# Side-chain changes in a minibinder against an archaeal ArnR1-like protein

The target is an ArnR1-like winged helix-turn-helix domain-containing protein from Archaea.

Target sequence: MKRRPNVLIMMELLELVIREPRGPTRLAQAANLNYQRCDEFIRMLSERGLIARDVREGHETYAATPKGVSLFMRWAEIFEELHLS

Starting binder sequence: LSASLISALIRLFELLVEMALILGVGALEDEEEEEEEEEEEEEDEETRRTKAIAVAAKYGSSFAREVLARNA

Predicted starting complex, target first:
């Protein structure tokens, strides 16, 4: 089991929903997180306005907000410059 | 260390401080530590900023060590 600071997991979640909006179950599976832990990260990101909940036909999905996209792009650019990606 | 790498590390530190201020100090820490640090909600802004800087320095130091190792 890989242990990483929470920030790395949150940026991975942001990247996933930037690529395509996802429901909480698919997001947890894609990030290799248990559902309870993934829900905690979703709550933290949503409370800060980095992702937004979208409900269509009873199906819940999360997508990145402009604030979330901006934050992720700054993060990714710096990581590439440092050769950490 | 080249000047461009140093500039990128400074920008990383600044981003980590911003993330701690936006997402809370716990965003930069391991999951278990976050619950113990958030007992008090009534802190002045200067105290919150000092905590954010301290946590950002801790994790920024880890990333800086990795950068040095990769570019040695």
């Amino acid at each position: 089991m890989k242990r990483r600071p929470n920030v790395l997991i949150m940026m991975e979640l942001l990247e996933l929903v930037i690529r395509e909006p996802r429901g909480p179950t698919r997001l947890a599976q894609a990030a290799n997180l248990n559902y309870q832990r993934c829900d905690e990260f979703i709550r933290m990101l949503s409370e800060r306005g980095l992702i937004a909940r979208d409900v269509r036909e009873g199906h819940e999905t999360y997508a990145a907000t402009p604030k979330g996209v901006s934050l992720f792009m700054r993060w990714a650019e710096i990581f590439e410059e440092l050769h950490l990606s | 260390l080249s000047a461009s790498l140093i500039s990128a590390l400074i920008r990383l530190f600044e981003l980590l401080v911003e993330m701690a201020l936006i997402l809370g100090v716990g965003a930069l820490e391991d999951e278990e530590e976050e619950e113990e640090e958030e007992e008090e909600e009534e802190e002045d802004e200067e105290t919150r900023r000092t905590k954010a800087i301290a946590v950002a320095a801790k994790y920024g130091s880890s990333f800086a060590r990795e950068v040095l190792a990769r570019n040695a």

All structures and outcomes described here are computed predictions, and none has been checked by experiment.

## The helical contact face and its adjoining loop

Variant 1 carries Arg11→Lys + Glu18→Tyr, and the modelled interface deteriorates relative to the starting design, which serves as the reference. In the binder's first helix, Arg11 forms a salt bridge with target Glu81, and Glu18 forms one with target Arg74. The variant cannot be placed reliably on the target. Lysine keeps its position's charge whereas tyrosine does not, so loss of the Arg74 pairing is a plausible cause.

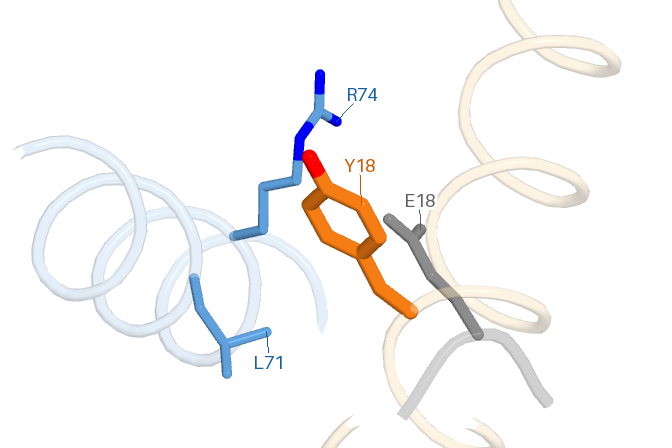
Glu18→Tyr beside target Leu71 and Arg74, with the old side chain in gray, the new one in orange and target residues in blue. These views use one predicted model apiece and draw its polar contacts as dashes; the discussion ignores those that don't recur across predictions.

Variant 2, Leu15→Asn + Phe63→Met, is predicted to destabilize the complex. Binder Leu15 lies against target Arg74, Trp75 and Ile78, while Phe63, in the binder's third helix, meets target Leu8, Trp75 and Phe79. No dependable binding mode emerges, perhaps because adding a polar amide and removing an aromatic ring weaken the nonpolar cover around Trp75.

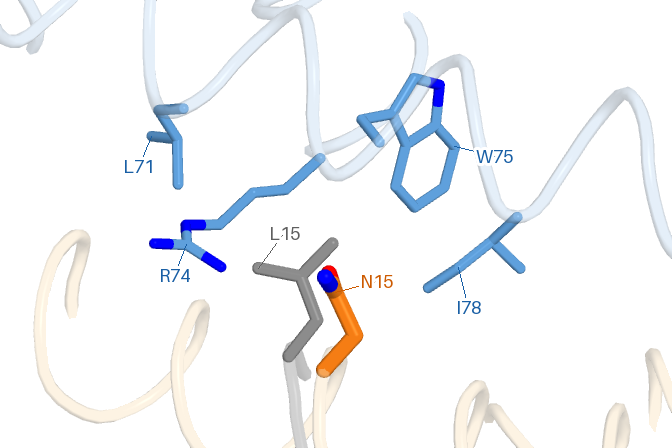
Leu15→Asn with target Leu71, Arg74, Trp75 and Ile78.

With Leu12→Phe + Leu23→Tyr in variant 3, the modelled interface deteriorates. In the reference, binder Leu12 touches target Ile78 and Leu82, and binder Leu23 touches target Arg48 and Leu50. The aromatic replacements may be too bulky for these sites, although their contacts remain unresolved.

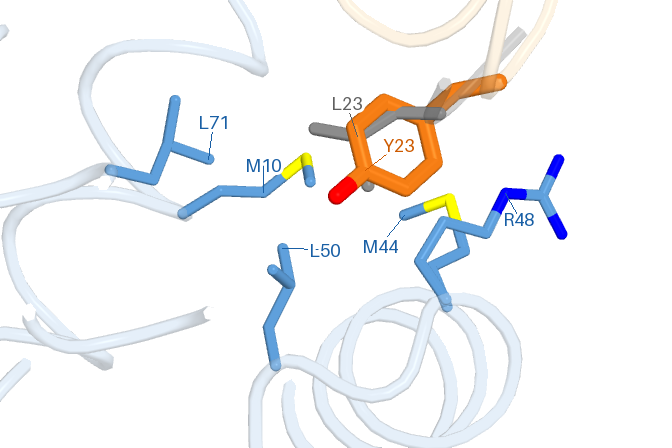
Leu23→Tyr among target Met10, Met44, Arg48, Leu50 and Leu71.

Variant 4, Glu29→Ala + Lys51→Arg, leaves the modelled interface essentially unchanged and is not retained. Binder loop residue 29 hydrogen-bonds to target Asn6 through its own backbone as either glutamate or alanine, which probably makes the side chain dispensable. Position 51 in the third helix has no persistent target contact before or after.

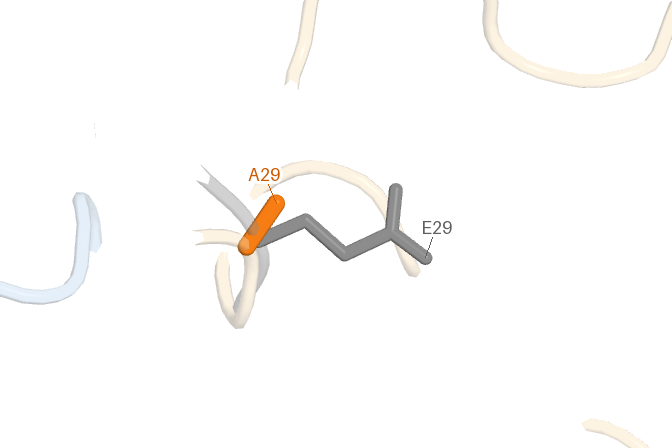
Glu29→Ala, with no target residue near enough to be drawn.

## The central hydrophobic patch and the target's chain ends

The pair Asp30→Glu + Arg70→Gln in variant 5 is predicted to destabilize the complex. Asp30 in the binder loop only grazes target residues Arg3 to Asn6. Binder Arg70 does more, hydrogen-bonding to the backbone of target His83 and resting on Leu84. The variant's placement is uncertain, but the shorter, neutral glutamine may fail to maintain those contacts.

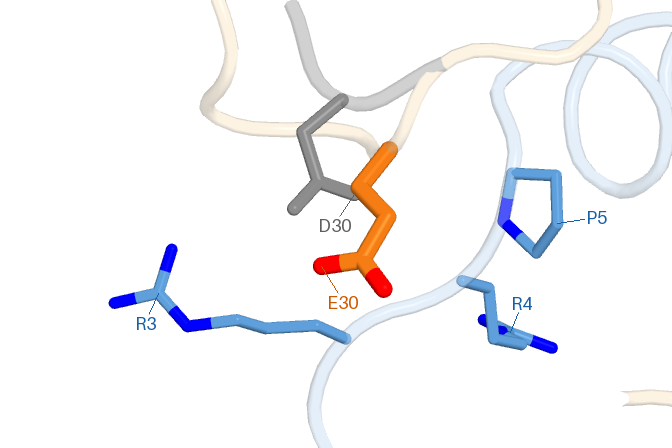
Asp30→Glu near target Arg3, Arg4 and Pro5.

In variant 6, Leu15→Asp + Val67→Ala, the modelled interface deteriorates. Aspartate brings a charge to the site facing target Trp75 and Ile78, and alanine trims a third-helix side chain that contacts target Leu82 and Leu84. Either the cost of burying a carboxylate or the reduced packing could explain why no clear bound arrangement is found.

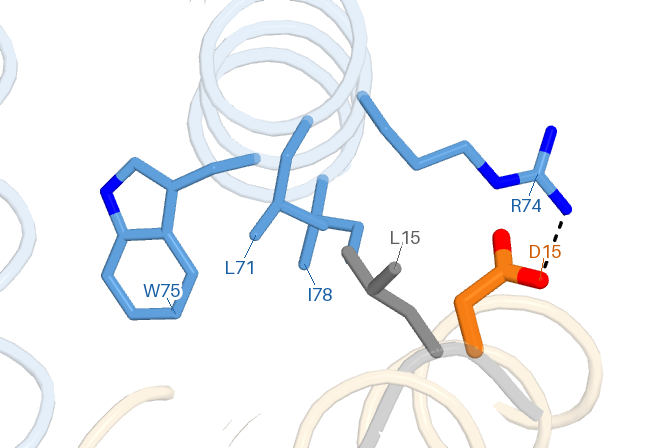
Leu15→Asp alongside target Leu71, Arg74, Trp75 and Ile78.

Variant 7 combines Asp30→Glu + Arg70→Asn and is predicted to destabilize the complex, leaving the binder's position poorly defined. Like glutamine, asparagine may be too short to reach the backbone of target His83. Both amides are paired with Asp30→Glu, however, so the loop change cannot be excluded as the cause.

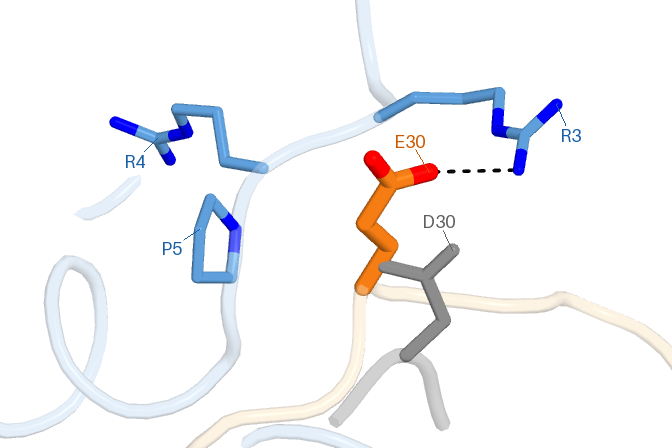
Asp30→Glu and the target segment comprising Arg3, Arg4 and Pro5.

Variant 8 introduces Leu15→Val + Met19→Trp, and the modelled interface deteriorates. The flexible binder Met19 fits among target Val7, Met11, Leu71 and Trp75, where a rigid indole may be hard to accommodate. Valine also has less reach than leucine and favors helices less. Without a reliable structure for the variant, both explanations remain inferences.

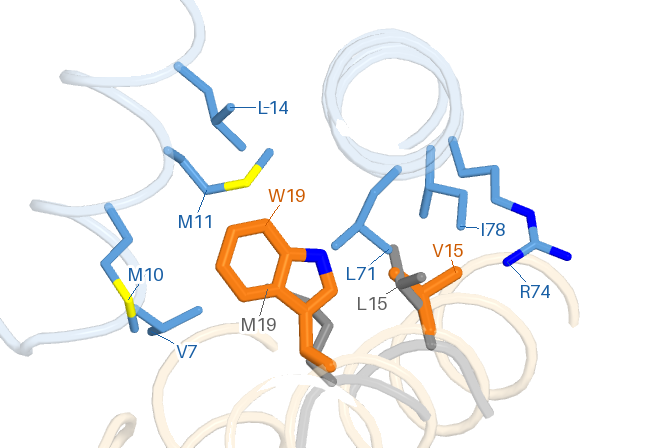
Leu15→Val + Met19→Trp with target Val7, Met10, Met11, Leu14, Leu71, Arg74 and Ile78.

Leu12→Val + Glu66→Leu, variant 9, is predicted to destabilize the complex. Shortening binder Leu12 could loosen its packing against target Ile78 and Leu82. Glu66 in the binder's third helix leans on target Leu84, so leucine is chemically reasonable there, but the variant's geometry is too uncertain to show any compensating contact.

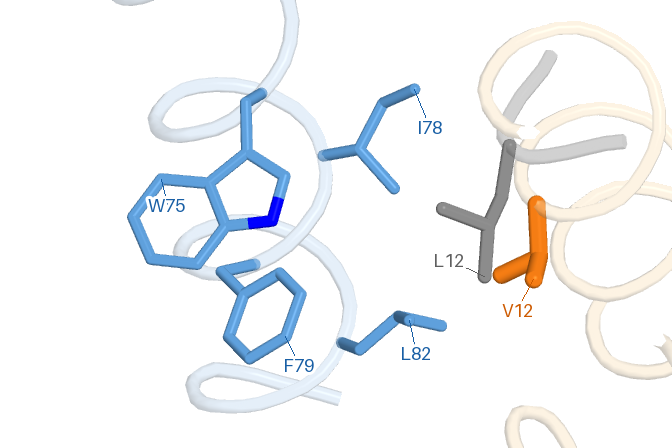
Leu12→Val facing target Trp75, Ile78, Phe79 and Leu82.

For variant 10, Ala8→Lys + Gly24→Asp, the modelled interface deteriorates and no convincing bound orientation results. Binder Ala8 sits against target Leu82, a nonpolar neighbor that may suit a long, charged lysine poorly. Binder Gly24 makes no lasting target contact, but replacing it could restrict the turn out of the first helix.

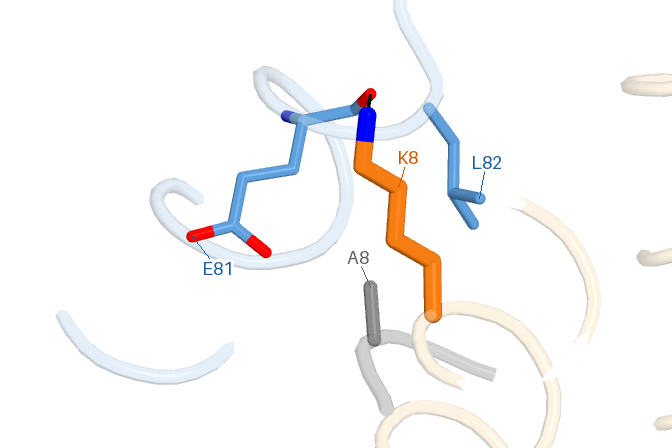
Ala8→Lys next to target Glu81 and Leu82.

Variant 11 contains Ala8→Trp + Glu31→Gly, a combination predicted to destabilize the complex. Tryptophan may crowd target Leu82, while glycine removes the second-helix carboxylate that pairs with target Arg37. The new contacts cannot be assigned with confidence, and the two effects cannot be separated.

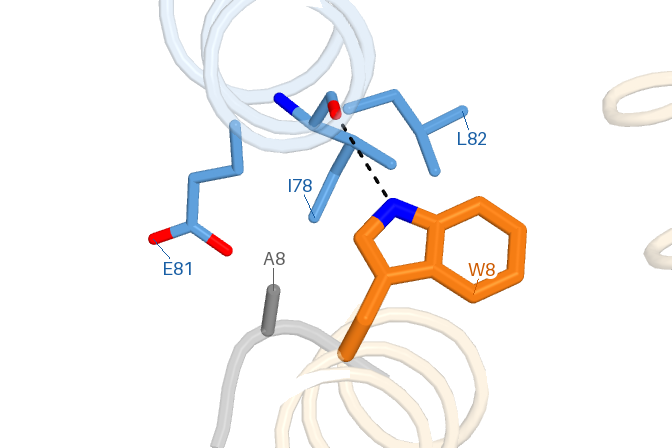
Ala8→Trp with target Ile78, Glu81 and Leu82.

When Leu15→Phe + Glu66→Ile are introduced in variant 12, the modelled interface deteriorates. Both replacements are hydrophobic, at sites facing target Trp75 and Leu84 respectively, yet the binder finds no well-defined position. Polar, charged, smaller and larger residues at binder position 15 all accompany deterioration, suggesting that leucine's shape matters, though each comes with a second change.

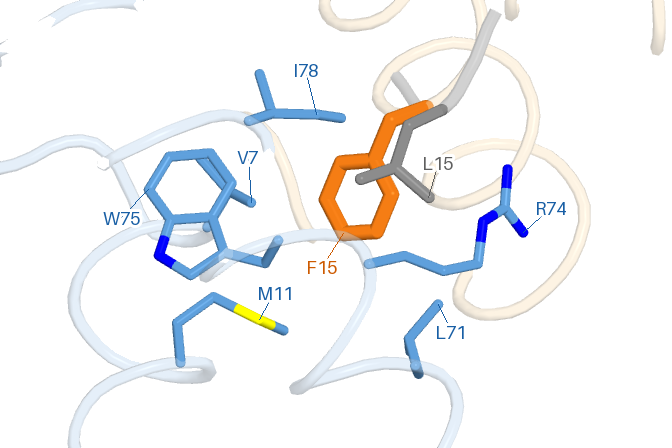
Leu15→Phe amid target Val7, Met11, Leu71, Arg74, Trp75 and Ile78.

Variant 13, Leu12→Asn + Glu18→Asp, is predicted to destabilize the complex, so the starting design remains the reference. Asparagine offers a polar group where leucine met target Ile78 and Leu82. Aspartate preserves the charge but may fall short of target Arg74. Neither reading can be confirmed, because the bound arrangement is ambiguous.

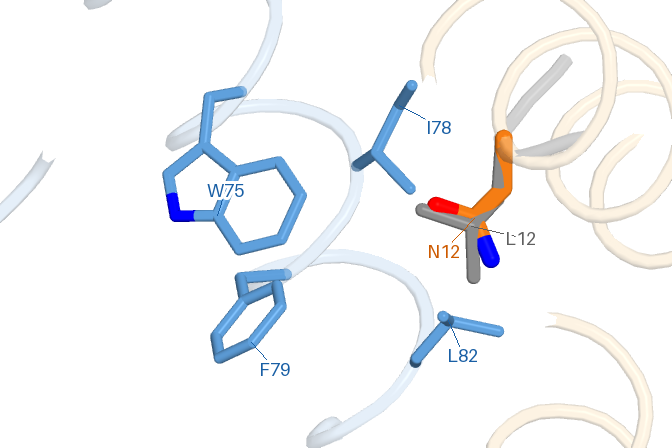
Leu12→Asn opposite target Trp75, Ile78, Phe79 and Leu82.

## The interface rim and outlying positions

Variant 14 carries Thr50→Arg + Ala72→Gln, and the modelled interface improves greatly, making this the new reference. Neither position 50 in the third helix nor position 72 at the binder's C terminus contacts the target consistently, before or after. The gains appear elsewhere: binder Leu23 meets target Met10, and binder Ala27 and Asp30 gain hydrogen bonds to target Asn6. An indirect effect on the binder's fold is possible, but contacts at the changed sites do not explain the result.

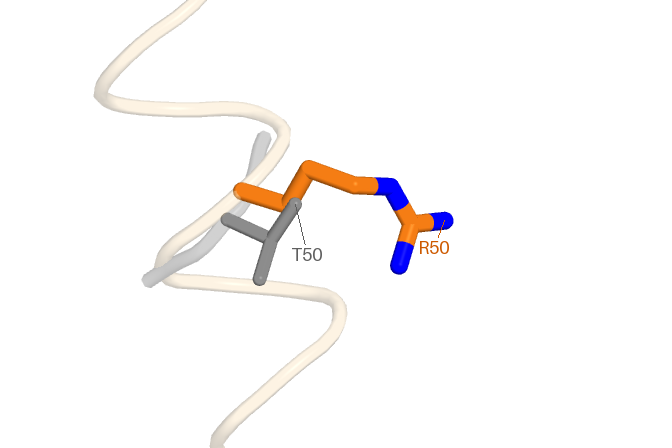
Thr50→Arg, with no target residue within drawing range.

Built on this reference, variant 15 adds Ala8→Ile + Val67→Trp and is predicted to destabilize the complex severely. Both original binder residues touch target Leu82, and Val67 also touches target Leu84. Enlarging them together plausibly overfills the space around Leu82, although no trustworthy placement is available to show a clash.

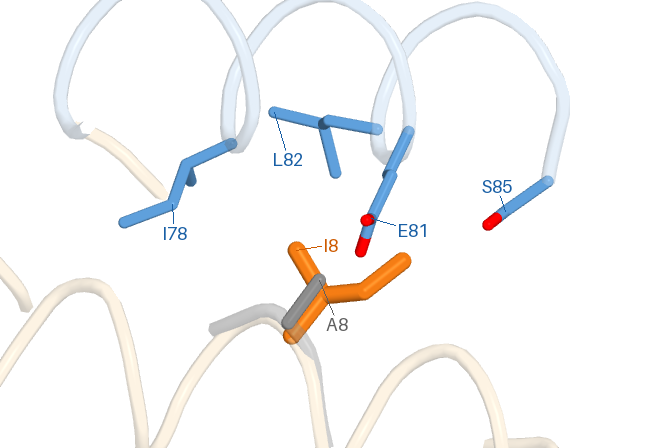
Ala8→Ile near target Ile78, Glu81, Leu82 and Ser85.

Variant 16, Ile22→Leu + Ser62→Met, is predicted to stabilize the complex, and both changes join the reference. Near the end of the first helix, Leu22 keeps the hydrogen bond that the Ile22 backbone makes to target Arg48 and adds packing against target Arg48, Leu50 and Lys67. In the third helix, Met62 reaches target Pro5, whereas serine has no regular partner. Binder Arg11 loses its packing against target Ile78. The added nonpolar contact, which the long stems of arginine and lysine can also supply, probably outweighs this loss, but neither change can be credited alone.

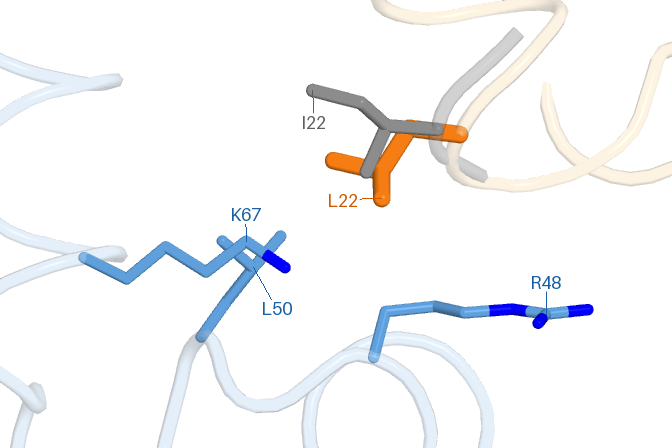
Ile22→Leu with target Arg48, Leu50 and Lys67.

With Gly26→Ser + Glu29→Lys in variant 17, predicted stability stays about level, and the reference is kept. Binder position 26 holds no consistent target contact in either the current reference or the variant. Binder residue 29 retains its backbone hydrogen bond to target Asn6 despite the charge reversal, in line with its tolerance of alanine.

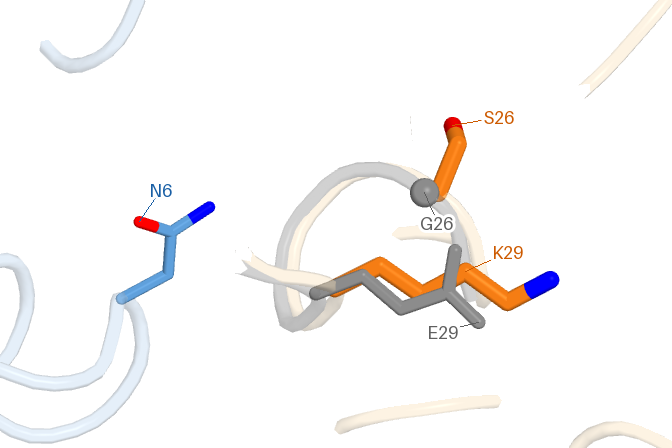
Gly26→Ser + Glu29→Lys around target Asn6.

Variant 18, Glu33→Asp + Glu34→Ala, has no appreciable effect on the modelled interface and is not carried forward. Both positions lie in the binder's acidic second helix. Neither the old nor the new side chains engage the target steadily, which probably accounts for the indifference.

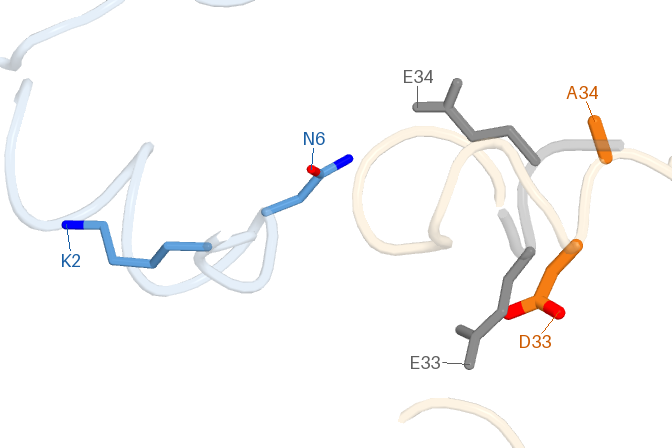
Glu33→Asp + Glu34→Ala with target Lys2 and Asn6.

In variant 19, Val67→Leu + Arg70→His, the modelled interface deteriorates sharply. Binder Leu67 still contacts target Leu82 but loses valine's contact with Leu84. Binder His70 merely brushes target His83, giving up both arginine's hydrogen bond to that backbone and its packing against Leu84. Elsewhere, binder Leu12 loses target Leu82, while binder Arg11 regains target Ile78. A loosened hold on the target's C-terminal segment is the likely explanation.

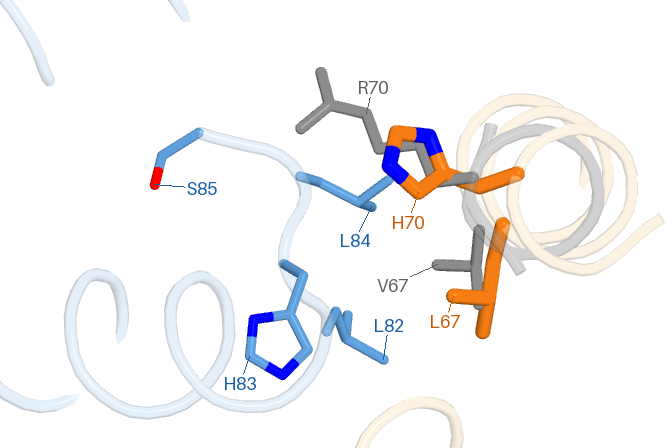
Val67→Leu + Arg70→His beside target Leu82, His83, Leu84 and Ser85.

## The whole interface

The best design is variant 16, which differs from the start by Ile22→Leu + Thr50→Arg + Ser62→Met + Ala72→Gln. Its modelled interface is confidently defined and greatly improved over that of the starting design.

Final binder sequence: LSASLISALIRLFELLVEMALLLGVGALEDEEEEEEEEEEEEEDEETRRRKAIAVAAKYGSMFAREVLARNQ

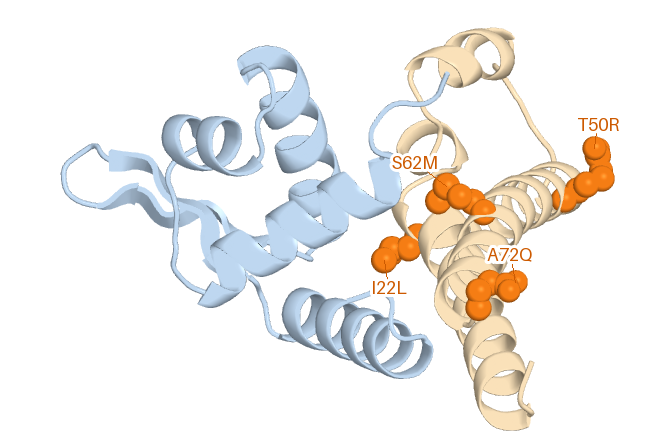
The final complex, with the target in pale blue, the binder in pale orange and side chains that differ from the start as orange spheres.

The predictions favor a closely fitted hydrophobic face against target Trp75, Ile78, Phe79 and Leu82. On the binder, this means leucines at positions 12 and 15, flexible Met19, aromatic Phe63, and compact Ala8 and Val67. At the rim, binder Leu22 extends the packing toward target Leu50 and Lys67, and binder Met62 joins Tyr59 against target Pro5.

Around this core, the favored design pairs binder Arg11, Glu18, Glu31 and Glu32 with target Glu81, Arg74, Arg37 and Arg3, respectively. The long binder Arg70 reaches the backbone of target His83 and, with binder Glu66, covers target Leu84. The binder loop holds target Asn6 through backbone atoms, leaving side-chain freedom at position 29. Binder Arg50 and Gln72 are favored as a pair, for reasons their contacts do not reveal.

Because all changes come in pairs, preferences at single positions remain inferences. Within that limit, the predictions favor avoiding polar or differently sized residues at binder positions 12 and 15, added bulk at 8, 19 and 23, resizing of Val67, and replacements that sacrifice the reach or charge of Glu18 and Arg70.